# Designing a nanobody against a TPR repeat-containing protein

The target is a TPR repeat-containing protein from Nitratireductor pacificus.

Target sequence: MMHEELKPTEQAAFDRANRGIELGVDAKHAQSLEEWRAATEIVGSGDVREDLAQWVKSGYGAALYDTGAYAEAIEIALETLQWSEAQRSVLSLLTVARSQLALGYTDAAKPYLQKIHERIGADIYEQFEDDKHATIRSAL

Starting nanobody, numbered sequentially along its chain: EVQLVESGGGLVQTGDSLRLSCAASGSLYSLYYMAWFRQAPGKQRELVARVVIPDLTDYADFAKVRFTISRDTAKQTVYLQMSSLRPEDTAVYYCAVVDLSRPYWGQGTQVTVSS

In silico complex, binder last:
């Protein structure tokens, strides 16, 4: 089935987000964040496909976490949480939980850690630094 | 640990078609980014095509008409259908996946297009 052509604004946001992914893979997190921010600003115009907007915002949340902007990462990831879960993706859950633990909000993180564990089992430990593992075990 | 295995490469003639496959072993937990790259001798690796969600794909200019990326979510497999192949398409083709911010690369599959 043929893919429907993206509008110019949608294509611009998609291009920026993909550059964000490529930069993040190269561990250029500050540059990655700038691309994700630009993509997020474009989709915030409101005349874009909803799935593109949600996907862009979910990646932006993860990029905020990667740079240590934990409070903002939580805010953004909560906005995409329901959509991310509907896509069977733990990305937004993980962004919230990681950022909350980084801020010391262990009680707030607990329900998110439980949801992640329900989805990925023991692989949850691979998603956090070793010094978080005791906290995660207690929360589960 | 996710491992990627490419297959489907080979020696073909100008005008032929090939279908490359990339299968992920191990579980992927996000809306994973999947892409095909290629690297010809003496050149830098370049993007061929990428897919993020079923209806959200992108292609390099040289690939827009002749190549199609697709995926089978149940098999955790991404495909590259290549048609009207030309000698300049000769390269090692690599599959890449990003899942939960972690990149994975395949070892590559050789595509050789003769005159």
């Amino acid at each position: 089935m043929m893919h429907e052509e993206l509008k110019p604004t949608e294509q611009a946001a998609f291009d920026r987000a993909n550059r964000g992914i490529e930069l993040g893979v190269d561990a250029k997190h500050a540059q990655s964040l700038e691309e994700w921010r630009a993509a997020t600003e474009i989709v915030g115009s409101g005349d874009v496909r909803e799935d593109l907007a949600q996907w862009v915002k979910s990646g932006y949340g993860a990029a905020l976490y990667d740079t240590g902007a934990y409070a903002e990462a939580i805010e953004i990831a909560l906005e995409t949480l329901q959509w991310s879960e509907a896509q069977r993706s733990v990305l937004s859950l993980l962004t919230v939980a990681r950022s909350q633990l980084a801020l010391g909000y262990t009680d707030a993180a607990k329900p998110y850690l439980q949801k992640i564990h329900e989805r990925i089992g023991a692989d949850i430990y691979e998603q956090f630094e070793d010094d978080k593992h005791a906290t995660i075990r207690s929360a589960l | 640990e996710v491992q990627l295995v490419e297959s489907g490469g080979g020696l073909v003639q100008t005008g032929d078609s090939l279908r490359l496959s990339c299968a992920a072993s191990g579980s992927l937990y996000s809306l994973y980014y999947m892409a095909w790259f290629r690297q010809a001798p003496g050149k830098q690796r370049e993007l061929v095509a990428r897919v993020v969600i079923p209806d959200l794909t992108d292609y390099a200019d040289f690939a827009k008409v002749r190549f199609t990326i697709s995926r089978d979510t149940a098999k955790q497999t991404v495909y590259l259908q290549m048609s009207s192949l030309r000698p300049e398409d000769t390269a090692v083709y690599y599959c890449a996946v990003v899942d939960l911010s972690r990149p994975y690369w395949g070892q590559g599959t050789q595509v050789t297009v003769s005159s």

The structures here are computed rather than measured, so read every effect on binding as a prediction.

## Round 1

What happens to binding if we go with L56I and P103R in the nanobody?

Result: It is predicted to improve, and this becomes the working design. In CDR2, I56 keeps leucine's contacts with the target's L6, F14 and L52 and adds R49. In CDR3, R103 still rests against target V25 and forms a salt bridge with E22, which proline cannot do. The binder's S30 and Y32 also gain packing, while its L100 loses some. Either change could be responsible.

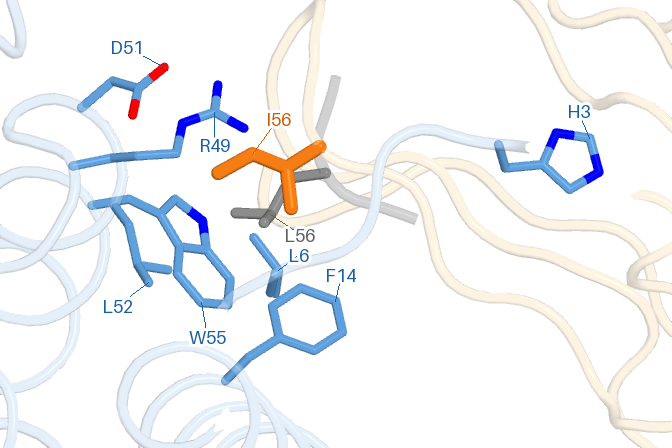
L56I near target L6, F14, R49 and L52, with the old side chain gray, the new one orange and target residues blue. These views use one predicted model apiece and draw its polar contacts as dashes; a bond that most other predictions lack is treated as absent in the text.

## Round 2

After I53W and D55M, does the binder bind the target more or less avidly?

Result: Less avidly, the model suggests, so both are dropped. In CDR2, W53 keeps isoleucine's contacts with target W55 and W83 and adds D51 and Q87. M55 only grazes target E4, replacing an aspartate with no lasting partner. Meanwhile, binder Y32 loses target W36, and binder I56 loses target R49. The large indole may unsettle neighbouring packing, though its effect is not isolated.

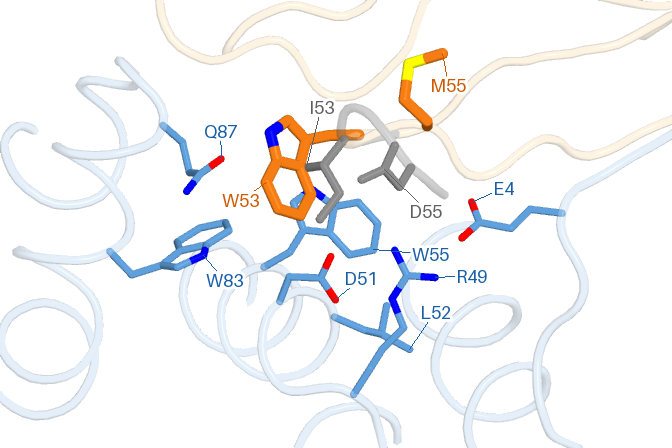
I53W and D55M with target E4, D51, W55, W83 and Q87.

## Round 3

Would you expect R50S and S101G to destabilise the complex?

Result: Yes, the modelled complex is likely destabilised, and neither is kept. R50 in CDR2 lies against target N18, which the short serine hardly reaches. Position 101 in CDR3 makes only glancing contact before and after. Binder L31 gains packing, but S30 and Y32 lose the contacts acquired in round 1. Losing arginine's reach is a plausible cost, as is glycine's added flexibility.

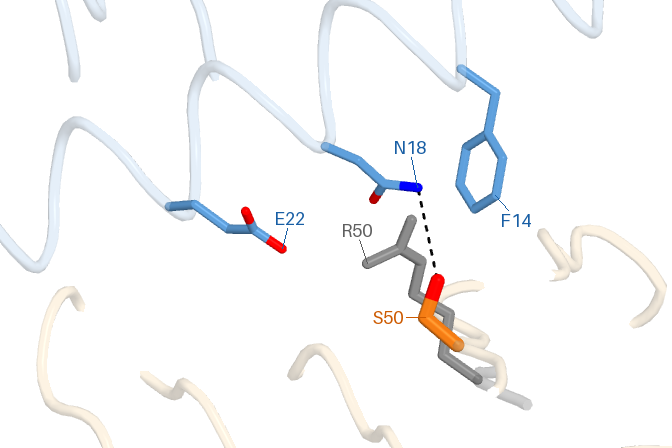
R50S beside target F14, N18 and E22.

## Round 4

Gain, loss or no change from Y32F?

Result: No appreciable change is predicted, so Y32 stays. Both rings at this CDR1 position sit against the target's I21, W36, G59 and L91, although binder I53 loses target W83 in the variant. The tyrosine hydroxyl appears dispensable in this largely nonpolar site.

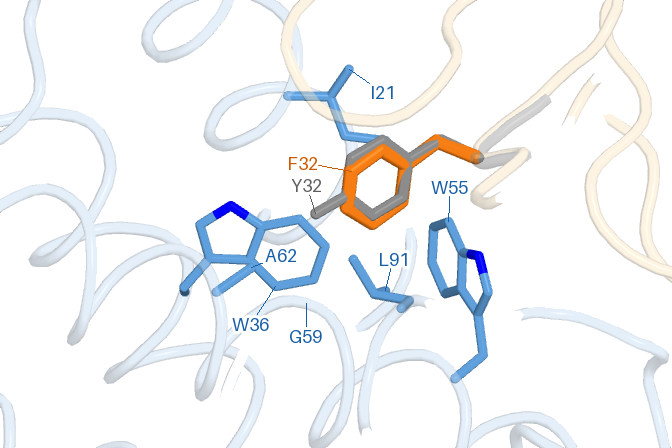
Y32F among target I21, W36, G59 and L91.

## Round 5

Does I53H favour or disfavour binding to the target?

Result: It disfavours predicted binding and is set aside. Histidine keeps target W83 and gains packing and a hydrogen bond with Q87, but gives up W55. Binder Y32 also loses target W36. Together with round 2, this suggests that a compact aliphatic side chain suits position 53 better than a ring, even one that offers a hydrogen bond.

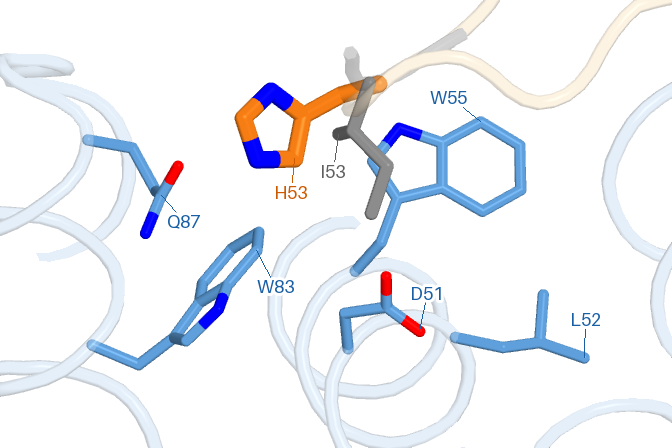
I53H beside target W55, W83 and Q87.

## Round 6

How does the variant with Y29S and Y59F stack up against the working design?

Result: Far behind it in predicted binding, so both are discarded. Y29 in CDR1 lies against target I120 and D123 and hydrogen-bonds to D123. Serine loses all of that, keeping only the backbone hydrogen bonds to target S89 and V90. F59 in CDR2 gains contact with target H3, and binder L100 with target Q127. Removing the ring at 29 is the likelier cause, though the changes are tested together.

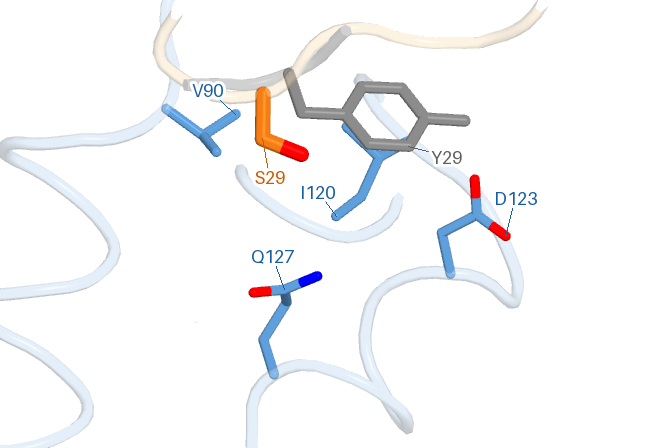
Y29S facing target V90, I120 and D123.

## Round 7

What happens to binding if we go with S30T and I56W?

Result: Predicted binding gets weaker, and the working design stands. In CDR1, T30 adds target V90 to serine's contact with L91. W56 keeps target F14 and L52 but trades L6 and R49 for D51 and W55. The indole may be too bulky to sit where isoleucine does, although this pair alone cannot show which change is costly.

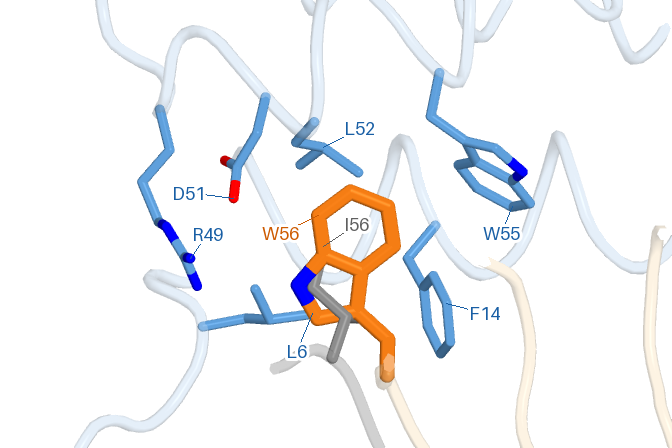
I56W among target L6, F14, R49, D51, L52 and W55.

## Round 8

After Y29H and D55E, does the binder bind more or less avidly?

Result: Apparently neither; modelled binding looks unchanged, and the pair is not adopted. H29 loses the backbone bond to target S89 but, unlike serine, preserves the packing on I120 and D123 and the hydrogen bond to D123. Another ring that donates a hydrogen bond seems able to stand in for tyrosine. E55 gains a hydrogen bond to target H3 involving the backbone, while binder S30 and Y32 lose packing, so opposing effects may cancel.

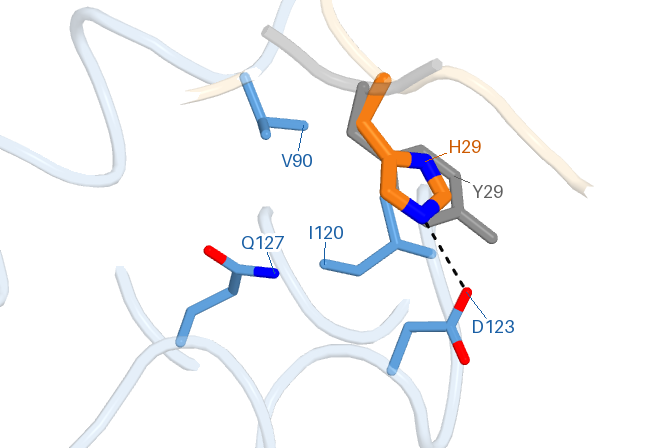
Y29H beside target V90, I120 and D123.

## Round 9

Would you expect L100E to destabilise the complex?

Result: No, computed stability stays about the same, and L100 remains. This CDR3 leucine only brushes target L91, R98 and Q127, whereas glutamate packs against L91 and forms a salt bridge with R98. Elsewhere, binder V98 loses target V25, and binder D55 pairs with target R49 but approaches the like-charged D51. The new salt bridges may only repay these costs and that of stripping water from the charges.

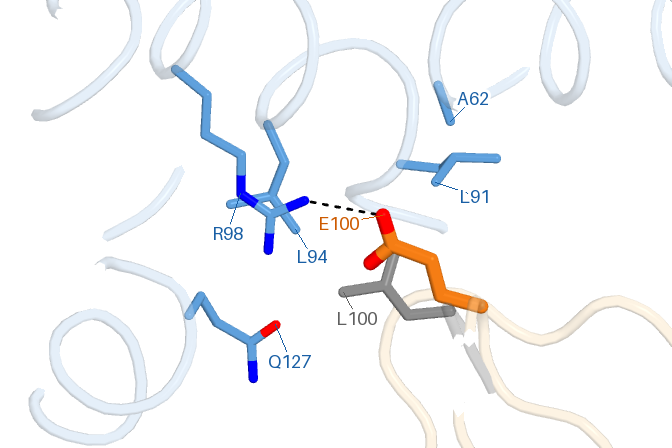
L100E near target L91, R98 and Q127.

## Round 10

Gain, loss or no change from Y59P and L100T?

Result: A predicted loss, so neither carries forward. Binder position 59 has no lasting target contact either way, and T100 merely grazes target R98, replacing an already loose leucine. Binder D55 again nears both R49 and D51 of the target. These contacts do not explain the loss; proline might strain the backbone at the end of CDR2.

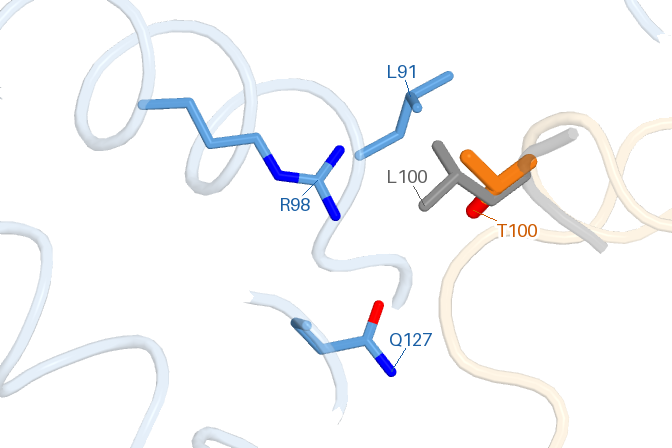
L100T near target L91, R98 and Q127.

## Round 11

Does P54S favour or disfavour binding?

Result: It favours predicted binding and joins the working design. Proline at this CDR2 position only skims target Q87, while serine settles against W83, a contact that neighbouring binder I53 gives up. This lone change earns the credit, but the swap of contacts explains little. Removing proline's backbone constraint may let the loop seat more comfortably.

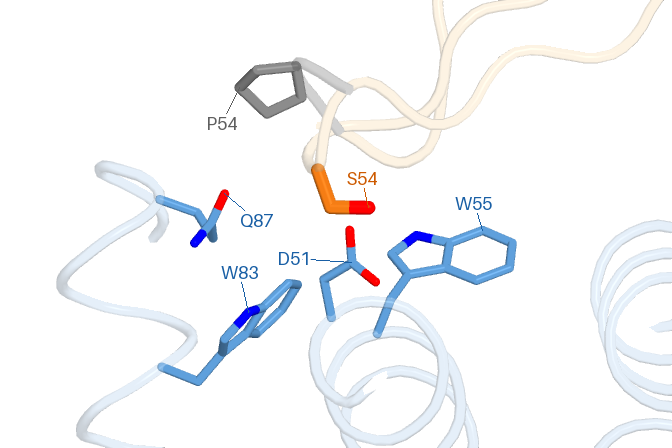
P54S near target W83 and Q87, with the old binder laid onto the new pose.

## Round 12

How does the variant with Y32W and S54F stack up against the working design?

Result: Behind it in the prediction, so both are dropped. The binder shifts on the target, and W32 leaves tyrosine's site at target I21, W36 and L91 for W55, W83, Q87 and S89. F54 keeps target W83 and adds D51. Several other contacts rearrange, including the loss of binder S30 from target L91. One or both larger rings probably cannot fit the previous arrangement.

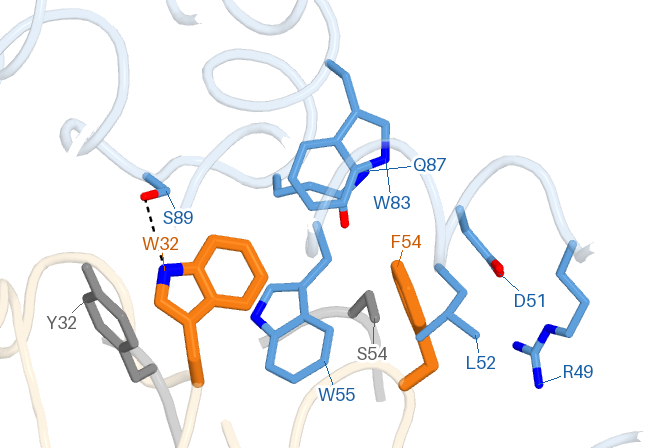
Y32W and S54F with target D51, W55, W83, Q87 and S89.

## Round 13

What happens to binding if we go with I53R and S101F?

Result: It is predicted to get much weaker, and neither is retained. R53 keeps isoleucine's contact with target Q87, hydrogen-bonds to its backbone and reaches S89. F101 meets target A62 and L91, where serine only brushed G24 and V25. These added contacts do not account for the drop. Partly burying a charge at 53 or crowding the CDR3 loop could each contribute.

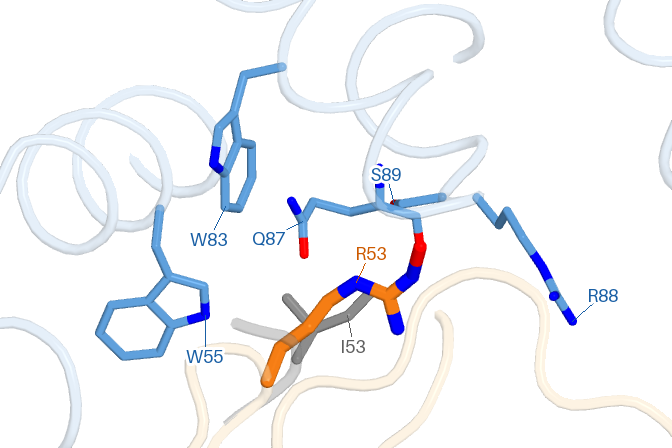
I53R near target W83, Q87 and S89.

## Round 14

After Y29W and V98R, does the binder bind more or less avidly?

Result: Much less avidly, according to the model, so the working design stands. W29 retains the backbone bond to target V90, adds one to S89 and packs against V90 and I120, but loses D123 entirely, as serine did. In CDR3, the new arginine takes over valine's contacts with target I21 and V25, bringing a charge to a nonpolar patch. Binder R103 also loses target V25. Both changes are plausible culprits.

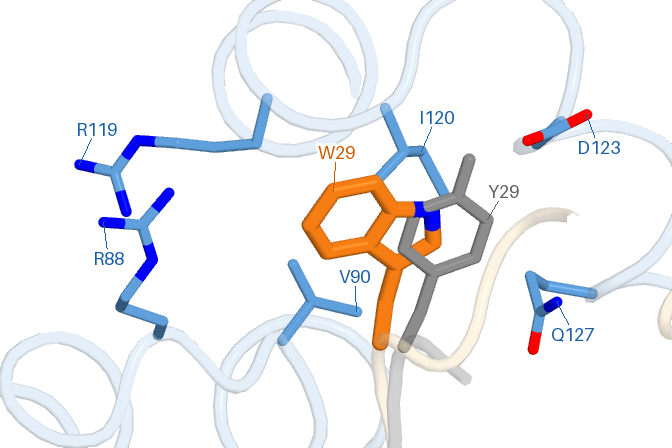
Y29W beside target V90, I120 and D123.

## Round 15

Would you expect V52P and I56L to destabilise the complex?

Result: Yes, the modelled complex is likely destabilised, and both are discarded. In CDR2, P52 touches target F14 and W55 just as valine does. L56 keeps target L6, F14, R49 and L52 but lacks the D51 contact that isoleucine makes in the working design. Binder Y32 loses target W36, and binder I53 trades target Q87 for W55. Proline may distort the loop, so this does not prove isoleucine superior at 56.

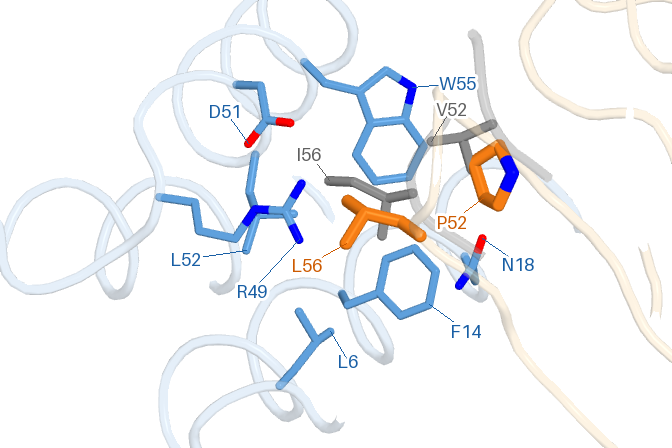
I56L and V52P with target L6, F14, R49, D51, L52 and W55.

## Round 16

Gain, loss or no change from S30V and R50N?

Result: A large predicted loss, so neither is kept. V30 adds target V90 to serine's contact with L91. N50 touches target F14 but loses arginine's packing and hydrogen bond with N18, and a new hydrogen bond from binder D58 to target Q11 does not make up the difference. As in round 3, shortening R50 accompanies a setback, which points toward that change without clearing valine.

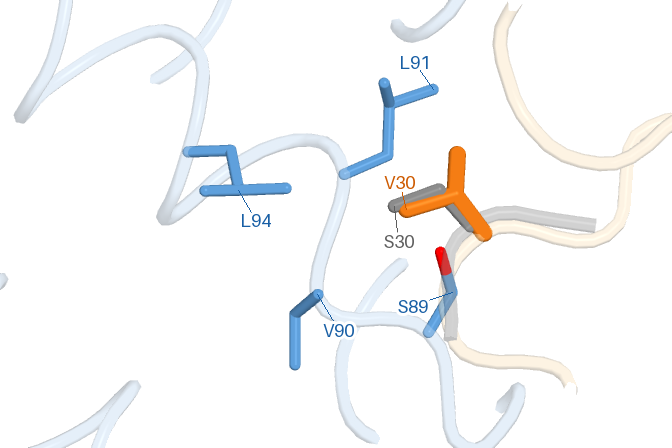
S30V beside target V90 and L91.

## Round 17

Does combining S30T and S101N favour or disfavour binding?

Result: It favours predicted binding, and both enter the working design. T30 packs against target V90 as well as L91. N101 turns serine's glancing contacts into packing on target G24 and a hydrogen bond to D66, a natural partner for its amide. Binder Y32 also gains target G59. Neither change is isolated, but threonine's presence here suggests that I56W was the problem in round 7.

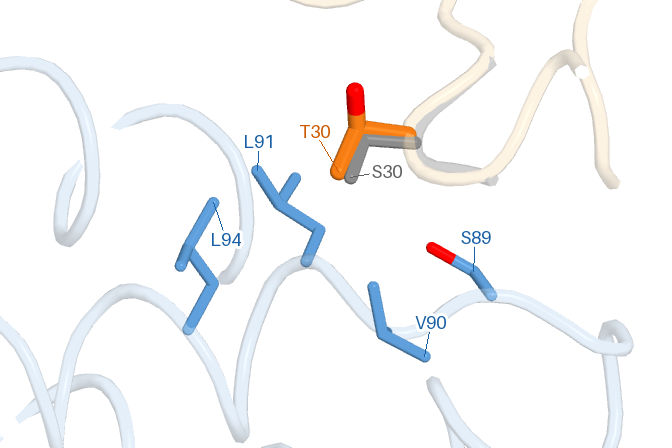
S30T beside target V90 and L91.

## The best design

The best design carries S30T, P54S, I56I's neighbours V52 and I53 unaltered, L56I, S101N and P103R. It has a confidently modelled interface and is predicted to bind far better than the starting nanobody.

Final sequence: EVQLVESGGGLVQTGDSLRLSCAASGSLYTLYYMAWFRQAPGKQRELVARVVISDITDYADFAKVRFTISRDTAKQTVYLQMSSLRPEDTAVYYCAVVDLNRRYWGQGTQVTVSS

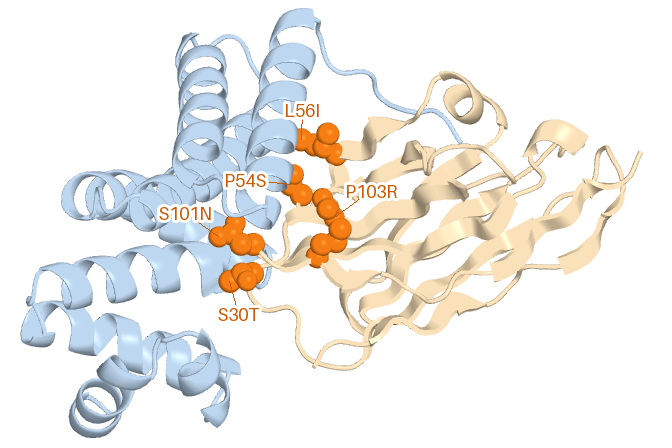
The whole final complex, with the target pale blue, the binder pale orange and side chains that differ from the start as orange spheres.

## What the predictions favour for this target

In CDR1, the predictions favour a ring at 29 that lies on target I120 and hydrogen-bonds to D123, either tyrosine or histidine. Threonine at 30 suits target V90 and L91. Tyrosine or phenylalanine at 32 fills the site formed by target I21, W36, G59 and L91.

In CDR2, they favour arginine at 50 reaching target N18, and compact aliphatic residues at 52, 53 and 56, around target L6, F14, L52, W55 and Q87. Serine is preferred to proline at 54, beside target W83.

In CDR3, they favour valine at 98 against target I21, asparagine at 101 for target D66, and arginine at 103 for target E22. Position 100 accepts leucine or glutamate about equally.

The predictions argue against shortening R50, losing the bond from 29 to target D123, and adding bulk at 32, 53, 54 or 56. Arginine at 53 or 98, phenylalanine at 101 and proline at 52 or 59 are also suspect. Most of these warnings come from paired changes, so they apply less firmly to any single substitution.